Edits to a nanobody modelled against a Legionellales carrier domain-containing protein

Target, the carrier domain-containing protein (possibly one domain of it): MDTLTRLKTMLSQEFGIEISQIDSQSTIQGNLNLDSVDVISLVASIEIKFNISLNEEDLLPIETLQQLADLIDERTKHG

Starting nanobody, numbered sequentially along the chain: QVQLQESGGGLVQAGGSLRLSCAASGSTFNIQRMGWYRQAPGKEREFVATIFRIGRTVYADSVKGRFTISRDNAKNTVYLQMNSLKPEDTAVYYCAVKLGPILGSSPKTFYWGQGTQVTVSS

The two are predicted to dock like this:
């Protein structure tokens, strides 16, 4: 199962966002409305689900869900 | 629409404990997280603690180890157990609920209670 699909499922389960409202170009803070407190929880969930290391600074250049999926893929290859 | 009712505030001596409660009612279907913020006189409202729908908790550094947030899912109620209280914890404590977004519909996702005063005397 690809990273984007896993992210959509995780977002739905953790933040109550309907999967039909999530696509690859959804912006994390805008379209998904995730604030800094939410991002702390998101980072923790990604580290656990994908077994990678990630910090909040890594998300600074990340705007869209696709960009986040690409970052996760990059870290999974090195991990 | 979500309505929030806080309770449990009051006056307590330093070192003491209080337990705050906040019940949410109304359109509570899509609650993403519930939690507490506080505002002392002359200061900006600051984050205290939250609990997410999956049970993960997040605390401000200033309250870690002293405060514990929990929830009763059946009652849509969140609790804040405040131990080892200090005079600097004195503030109005606000219950807050954040709803998940619904694209193309309501812009309001944050709801606040009226606040409950917590006063810690030395």
């Amino acid at each position: 199962m690809d990273t984007l699909t896993r992210l959509k499922t995780m977002l739905s389960q953790e933040f109550g966002i309907e999967i039909s409202q999530i696509d690859s170009q959804s912006t994390i803070q805008g379209n998904l409305n995730l604030d800094s407190v939410d991002v702390i929880s998101l980072v923790a969930s990604i580290e656990i689900k994908f077994n990678i290391s990630l910090n909040e600074e890594d998300l600074l250049p990340i705007e869209t869900l696709q960009q986040l999926a690409d970052l996760i893929d990059e870290r999974t290859k090195h991990g | 629409q979500v309505q929030l009712q806080e309770s449990g505030g009051g006056l307590v001596q330093a070192g003491g404990s209080l337990r705050l409660s906040c019940a949410a009612s109304g359109s509570t279907f899509n609650i993403q997280r519930m939690g507490w913020y506080r505002q002392a006189p002359g200061k900006e409202r600051e984050f205290v603690a939250t609990i997410f729908r999956i049970g993960r908790t997040v605390y401000a550094d200033s309250v870690k180890g002293r405060f514990t947030i929990s929830r009763d899912n059946a009652k849509n109620t969140v609790y804040l157990q405040m131990n080892s209280l200090k005079p600097e914890d004195t503030a109005v404590y606000y219950c807050a609920v954040k709803l998940g977004p619904i694209l193309g519909s309501s812009p309001k996702t944050f709801y606040w209670g009226q606040g409950t005063q917590v006063t810690v005397s030395s």

Every structure and outcome here reflects a computed prediction of the interface, and none was measured in a laboratory.

1. R53A+K98I, in CDR2 and CDR3, is disfavored by the calculation. In the parent sequence, R53 rests against target E14, F15 and G16, while K98 forms a salt bridge with target D38 and a hydrogen bond to the N33 backbone. The variant cannot be placed reliably. Isoleucine can make neither of lysine's bonds, a plausible cause, although the two edits are not separated.

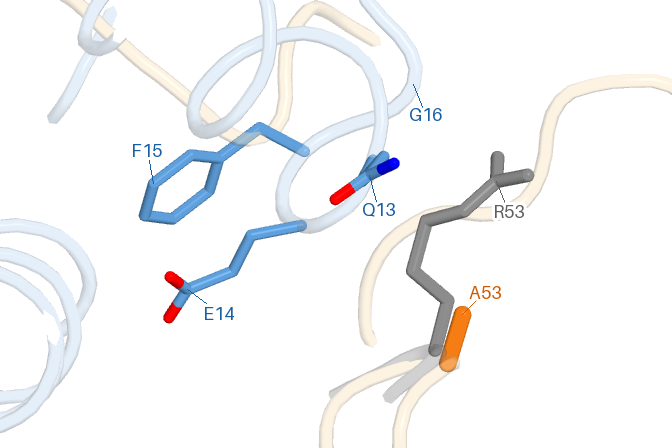
R53A, overlaid on the parent's pose near target Q13 to G16, with the old side chain gray, the new one orange and target residues blue. In every panel, a dashed line is a polar contact in that particular model; a bond that most other predictions lack is treated as absent in the text.

2. T50D, in CDR2, is predicted to be damaging. The threonine only grazes target V37, and with aspartate no dependable pose emerges. A carboxylate is probably ill suited to a spot beside a hydrophobic side chain on an acidic surface.

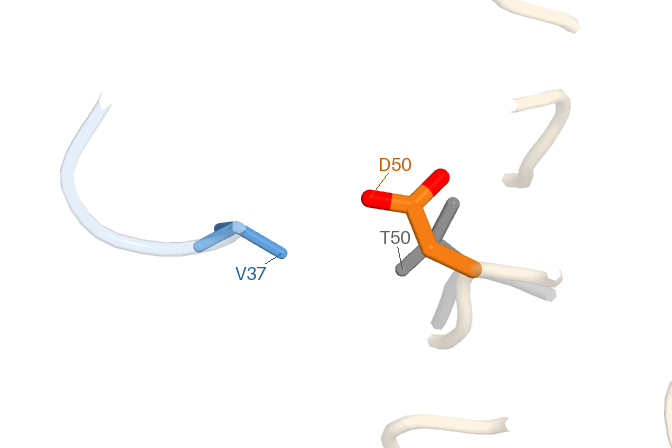
T50D beside target V37.

3. The calculation is indifferent to R56K, in CDR2, and the parent sequence stays. Like arginine, lysine forms a salt bridge with target E14 and hydrogen bonds to the helical S41 and S45. It adds a bond to the S41 backbone, while binder F52 and R53 shed some packing. Either long, positive side chain appears able to serve this polar patch.

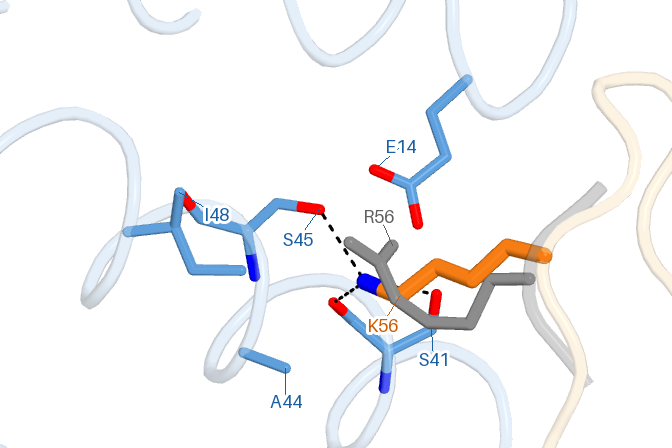
R56K with target E14, S41 and S45.

4. R56Y+I102Q, in CDR2 and CDR3, is disfavored. Binder I102 only brushes target Q21, whereas R56 supplies the charge pairing with target E14, which tyrosine cannot reproduce. No convincing complex is obtained. The edit at 56 is the likelier cause, though it is not tested alone.

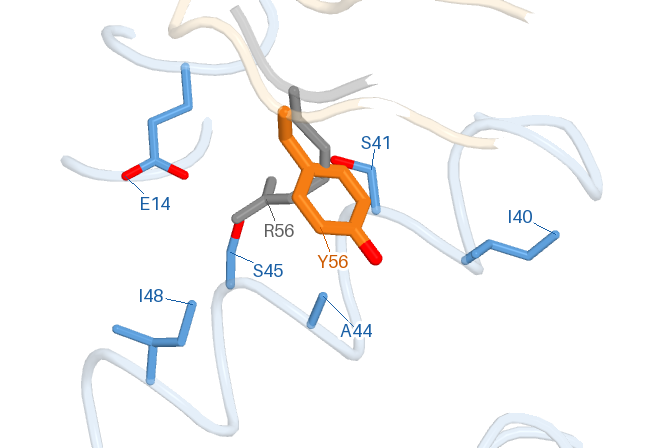
R56Y among target E14, S41, A44 and S45.

5. R53Q is predicted to be tolerated, without displacing the parent sequence. The arginine lies along target E14, F15 and G16, and glutamine keeps no persistent contact. That this costs so little suggests that neither the charge nor the packing of this CDR2 residue is essential.

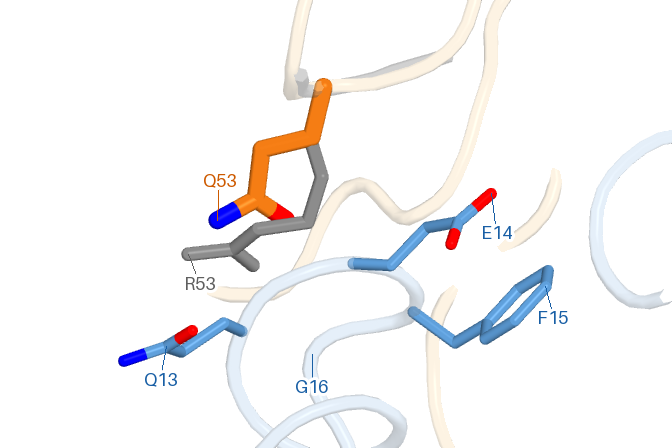
R53Q near target E14, F15 and G16.

6. The calculation favors T50A+F110D, in CDR2 and CDR3, and this variant becomes the parent sequence. Alanine, like threonine, just reaches target V37. The phenylalanine's marginal contact with target D35 disappears, and the aspartate holds no stable contact. Elsewhere, binder K98 gains a salt bridge with target D35, and binder R53 loses its packing. The added bridge may explain the gain, but neither edit can be credited individually.

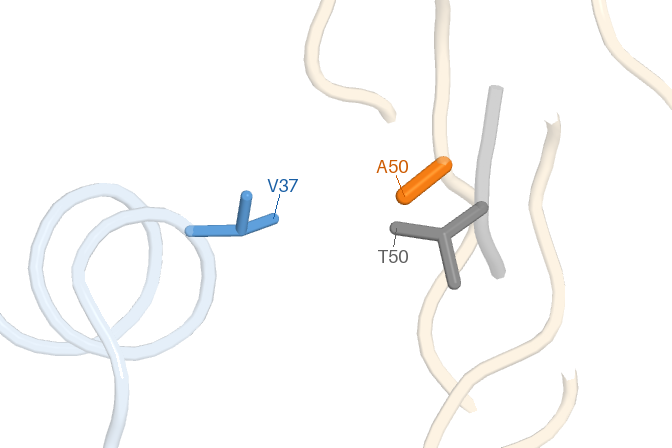
T50A next to target V37.

7. F52M+P101L, in CDR2 and CDR3, is predicted to be tolerated and is not carried forward. Binder F52 lies against target F15, V37, D38 and S41, of which methionine retains F15 and S41. At 101, leucine exchanges proline's contact with target I17 for one with target L32. Binder Q32 also picks up target G16, and binder V58 picks up V37. A flexible hydrophobic chain seems able to stand in for the ring here, perhaps helped by these compensations.

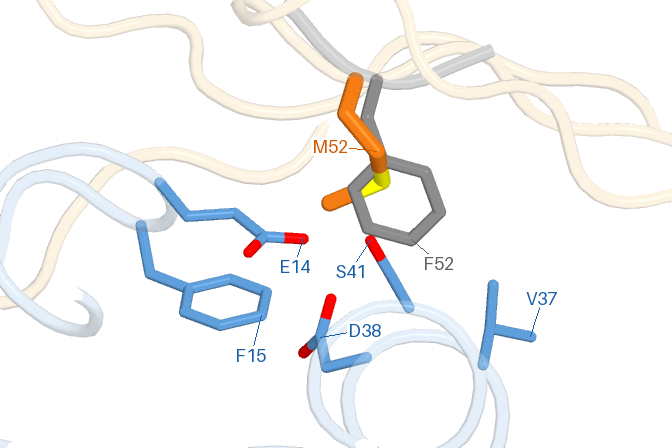
F52M with target F15, V37, D38 and S41.

8. R33L+R56L, in CDR1 and CDR2, is strongly disfavored. In the parent sequence, R33 forms salt bridges with target D35 and D38 and leans on V37, while R56 pairs with target E14. Leucine can replace none of these charge interactions, and the variant has no trustworthy pose. Stripping positive charge from both acidic patches probably accounts for this, in unknown shares.

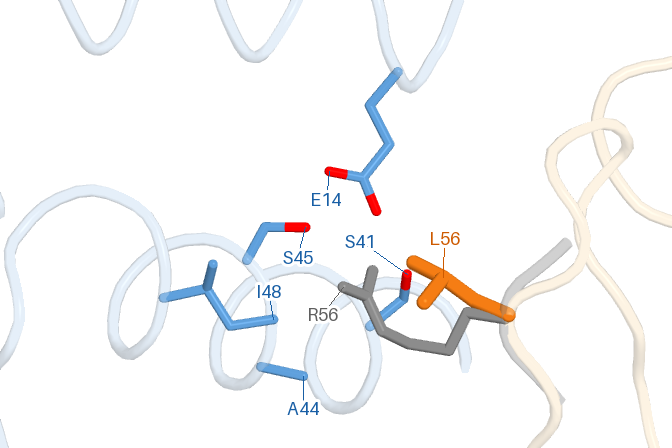
R56L, superimposed on the parent's pose, near target E14, S41 and S45.

9. F52L+I54R, both in CDR2, is predicted to be severely damaging. The parent's F52 covers the patch around target F15 and V37, and its I54 rests on target E14. Arginine might in principle pair with that glutamate, yet no reliable pose is found. Either the shorter side chain at 52 or the loss of hydrophobic character at 54 could be responsible.

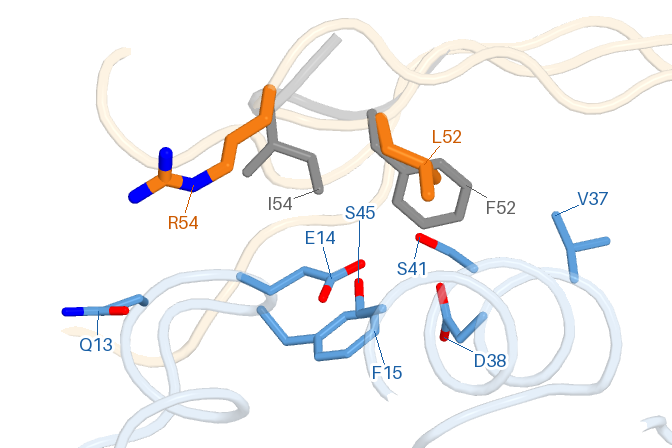
F52L+I54R, laid onto the parent's pose, with target E14, F15, V37 and S41.

10. R53K makes no appreciable difference to the prediction, so arginine remains. In the current parent sequence it hydrogen bonds to the backbone of target S12 and Q13, whereas lysine makes no lasting contact. As with glutamine, the interface appears to manage without these interactions.

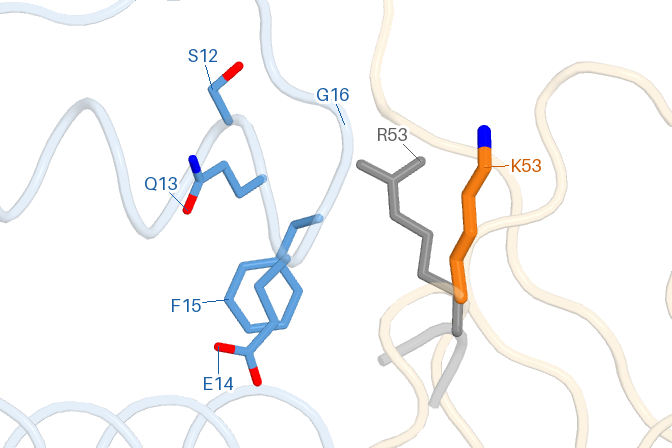
R53K beside target S12 and Q13.

11. The calculation strongly disfavors R33Y+P101L, in CDR1 and CDR3. Tyrosine lacks the charge with which binder R33 engages target D35 and D38, and leucine replaces the proline that meets target I17. The complex can no longer be modelled with confidence. Because P101L was tolerated alongside F52M, suspicion falls mainly on the loss of the arginine.

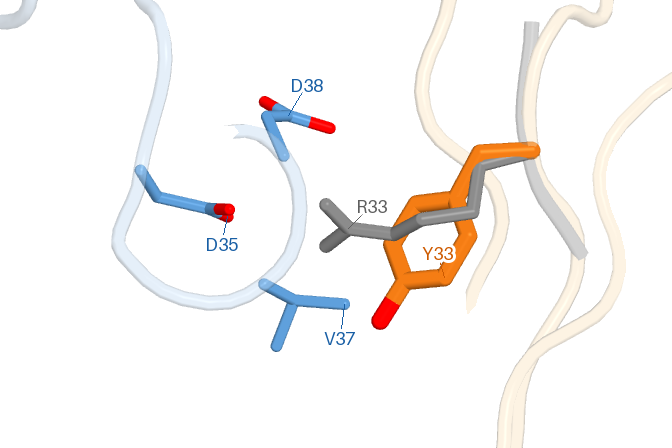
R33Y, overlaid on the parent's pose, with target D35, V37 and D38.

12. For F52Q+L103W, in CDR2 and CDR3, the predicted damage is large. Glutamine keeps only target F15 from the phenylalanine's partners, and tryptophan fails to maintain the leucine's contact with target Q21. Binder R53 and R56 also lose hydrogen bonds, to target Q13 and S41 respectively. A polar amide probably covers the partly hydrophobic patch poorly, although the bulky tryptophan may contribute.

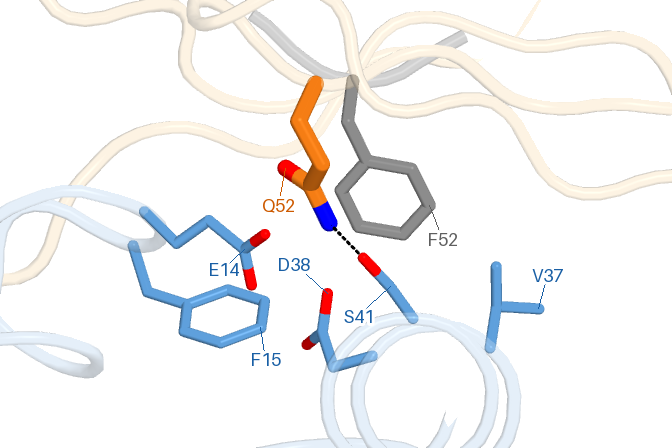
F52Q facing target F15, V37, D38 and S41.

13. Q32L+F52H, in CDR1 and CDR2, is heavily disfavored. The new leucine touches target F15 just as the glutamine did. Histidine keeps F15 and S41 and hydrogen bonds to target D38, but leaves V37, and binder R56 loses its bond to S41. The new polar interaction may be a poor substitute for hydrophobic coverage, though the edit at 32 could share the cost.

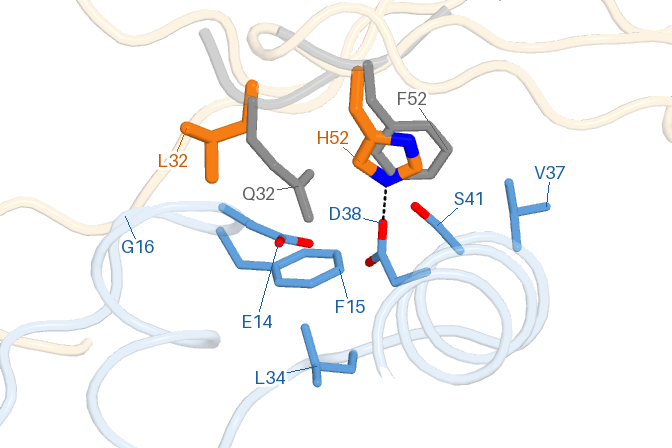
Q32L+F52H around target F15, V37, D38 and S41.

14. R56I is predicted to be very damaging. Isoleucine merely rests against target E14, giving up the salt bridge, the hydrogen bonds to S41 and S45, and the packing along the helix at S41, A44 and S45. This single edit, together with the tolerated lysine and the disfavored variants carrying tyrosine or leucine, suggests that the position needs length and positive charge.

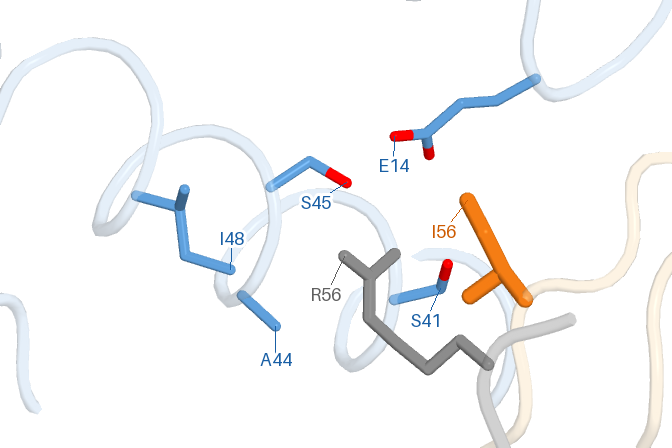
R56I with target E14, S41, A44 and S45.

15. N30Q+F52I, in CDR1 and CDR2, is also strongly disfavored. Binder N30 has only a glancing contact with target G16, which glutamine does not sustain. Isoleucine at 52 retains S41 alone, losing target F15, V37 and D38, and binder R56 slips off A44. The edits are not separated, but hydrophobicity alone seems insufficient at 52, where a short, branched chain may lack the reach of phenylalanine or methionine.

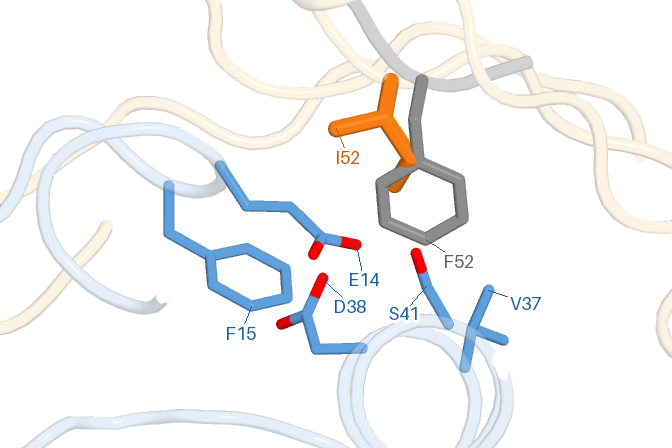
F52I near target F15, V37, D38 and S41.

16. G100A, in CDR3, is predicted to be advantageous and enters the parent sequence. Glycine scarcely reaches target F15, whereas alanine settles against G16 in a target loop. The methyl group probably fills a small space beside a residue with no side chain, and it may also stiffen CDR3.

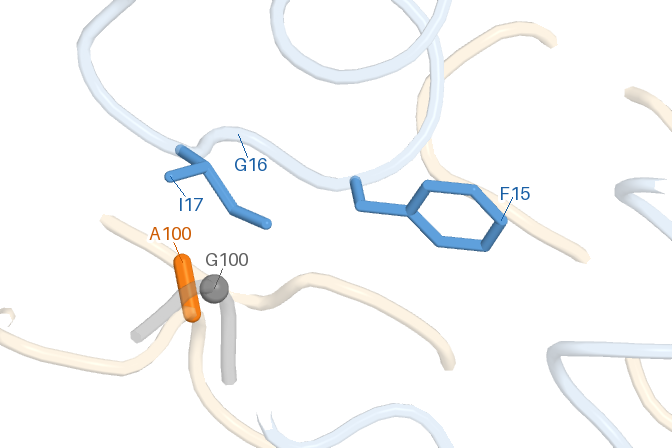
G100A beside target F15, G16 and I17.

17. I54L+D110F, in CDR2 and CDR3, is favored by the calculation, and both edits are kept. Leucine extends the isoleucine's packing from target E14 to Q13 as well. Restoring phenylalanine at 110 removes a negative charge close to target D35, leaving only a slight contact. A hydrogen bond from binder Q32 to target D38 is lost. Broader packing and relief of repulsion are both plausible contributors, and the aspartate is evidently not needed in this background.

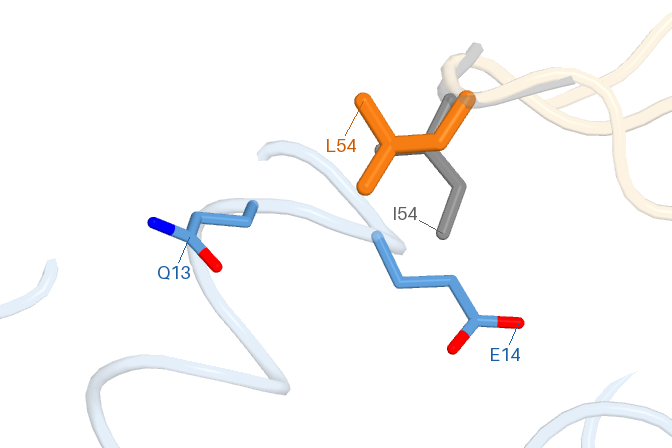
I54L against target Q13 and E14.

18. The calculation weighs heavily against L54N+L103R, in CDR2 and CDR3. Asparagine keeps target E14 but loses Q13. Arginine retains the contact with target Q21 and adds a salt bridge with E18 and a hydrogen bond to S20. Binder Q32 regains its bond to target D38, while binder P101 leaves target N33. The contacts do not readily explain so large a decline, although the lost hydrophobic packing may matter more than the new polar bonds.

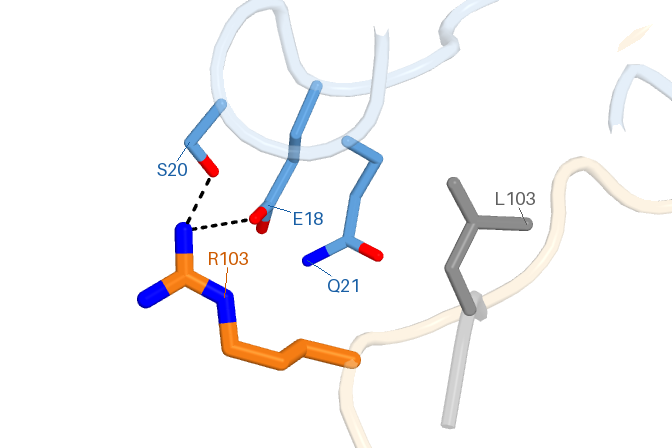
L103R with target E18, S20 and Q21, the old binder laid onto the new pose.

19. K98H, in CDR3, is predicted to be severely damaging. The lysine bridges target D35 and D38 and hydrogen bonds to the N33 backbone. Histidine is shorter and mostly uncharged at neutral pH, and no credible pose results. In agreement with the earlier variant containing K98I, this points to a need for a long, positive side chain.

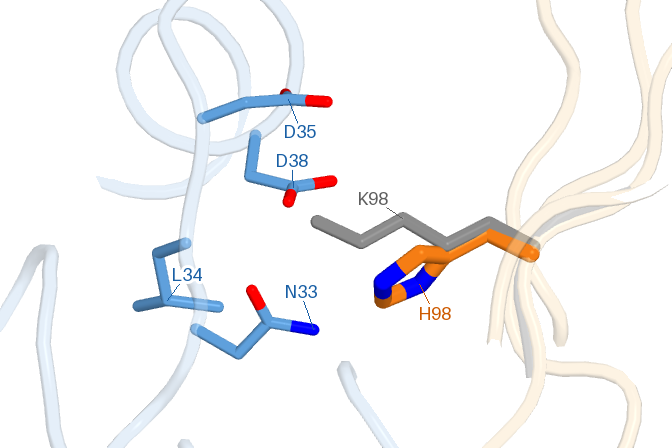
K98H, superimposed on the parent's pose, with target N33, D35 and D38.

The best design overall is variant 17, which differs from the start by T50A+I54L+G100A. It has a confidently modelled interface and is favored over the starting nanobody by a wide margin.

Its sequence is: QVQLQESGGGLVQAGGSLRLSCAASGSTFNIQRMGWYRQAPGKEREFVAAIFRLGRTVYADSVKGRFTISRDNAKNTVYLQMNSLKPEDTAVYYCAVKLAPILGSSPKTFYWGQGTQVTVSS

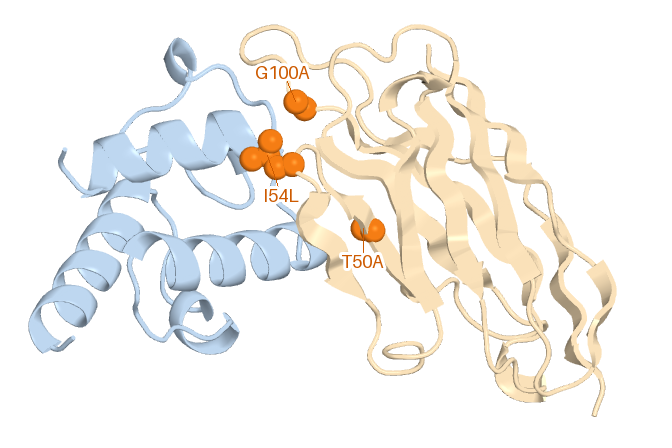
The whole final complex, with the target pale blue, the binder pale orange and the side chains that differ from the start as orange spheres.

Against this target, the predictions favor long, positive side chains at the acidic patches. Binder R33 and K98 engage target D35 and D38, and arginine or lysine at 56 joins target E14 to the neighboring helix. Between these patches, the surface around target F15 and V37 is best covered by phenylalanine at binder position 52, with methionine tolerated in one combination. The favored design also has alanine at 100 against target G16, leucine at 54 over Q13 and E14, and alanine at 50 beside V37, though only the first is tested alone. Position 53 accepts glutamine or lysine.

The predictions argue against removing the charge at binder positions 33, 56 or 98 and against aspartate at 50. They also discourage polar or branched replacements at 52 and replacing 54 with a polar residue or 103 with a larger one, although that evidence comes from paired edits. Extra polar bonds at the edge of the interface do not by themselves ensure better predicted binding.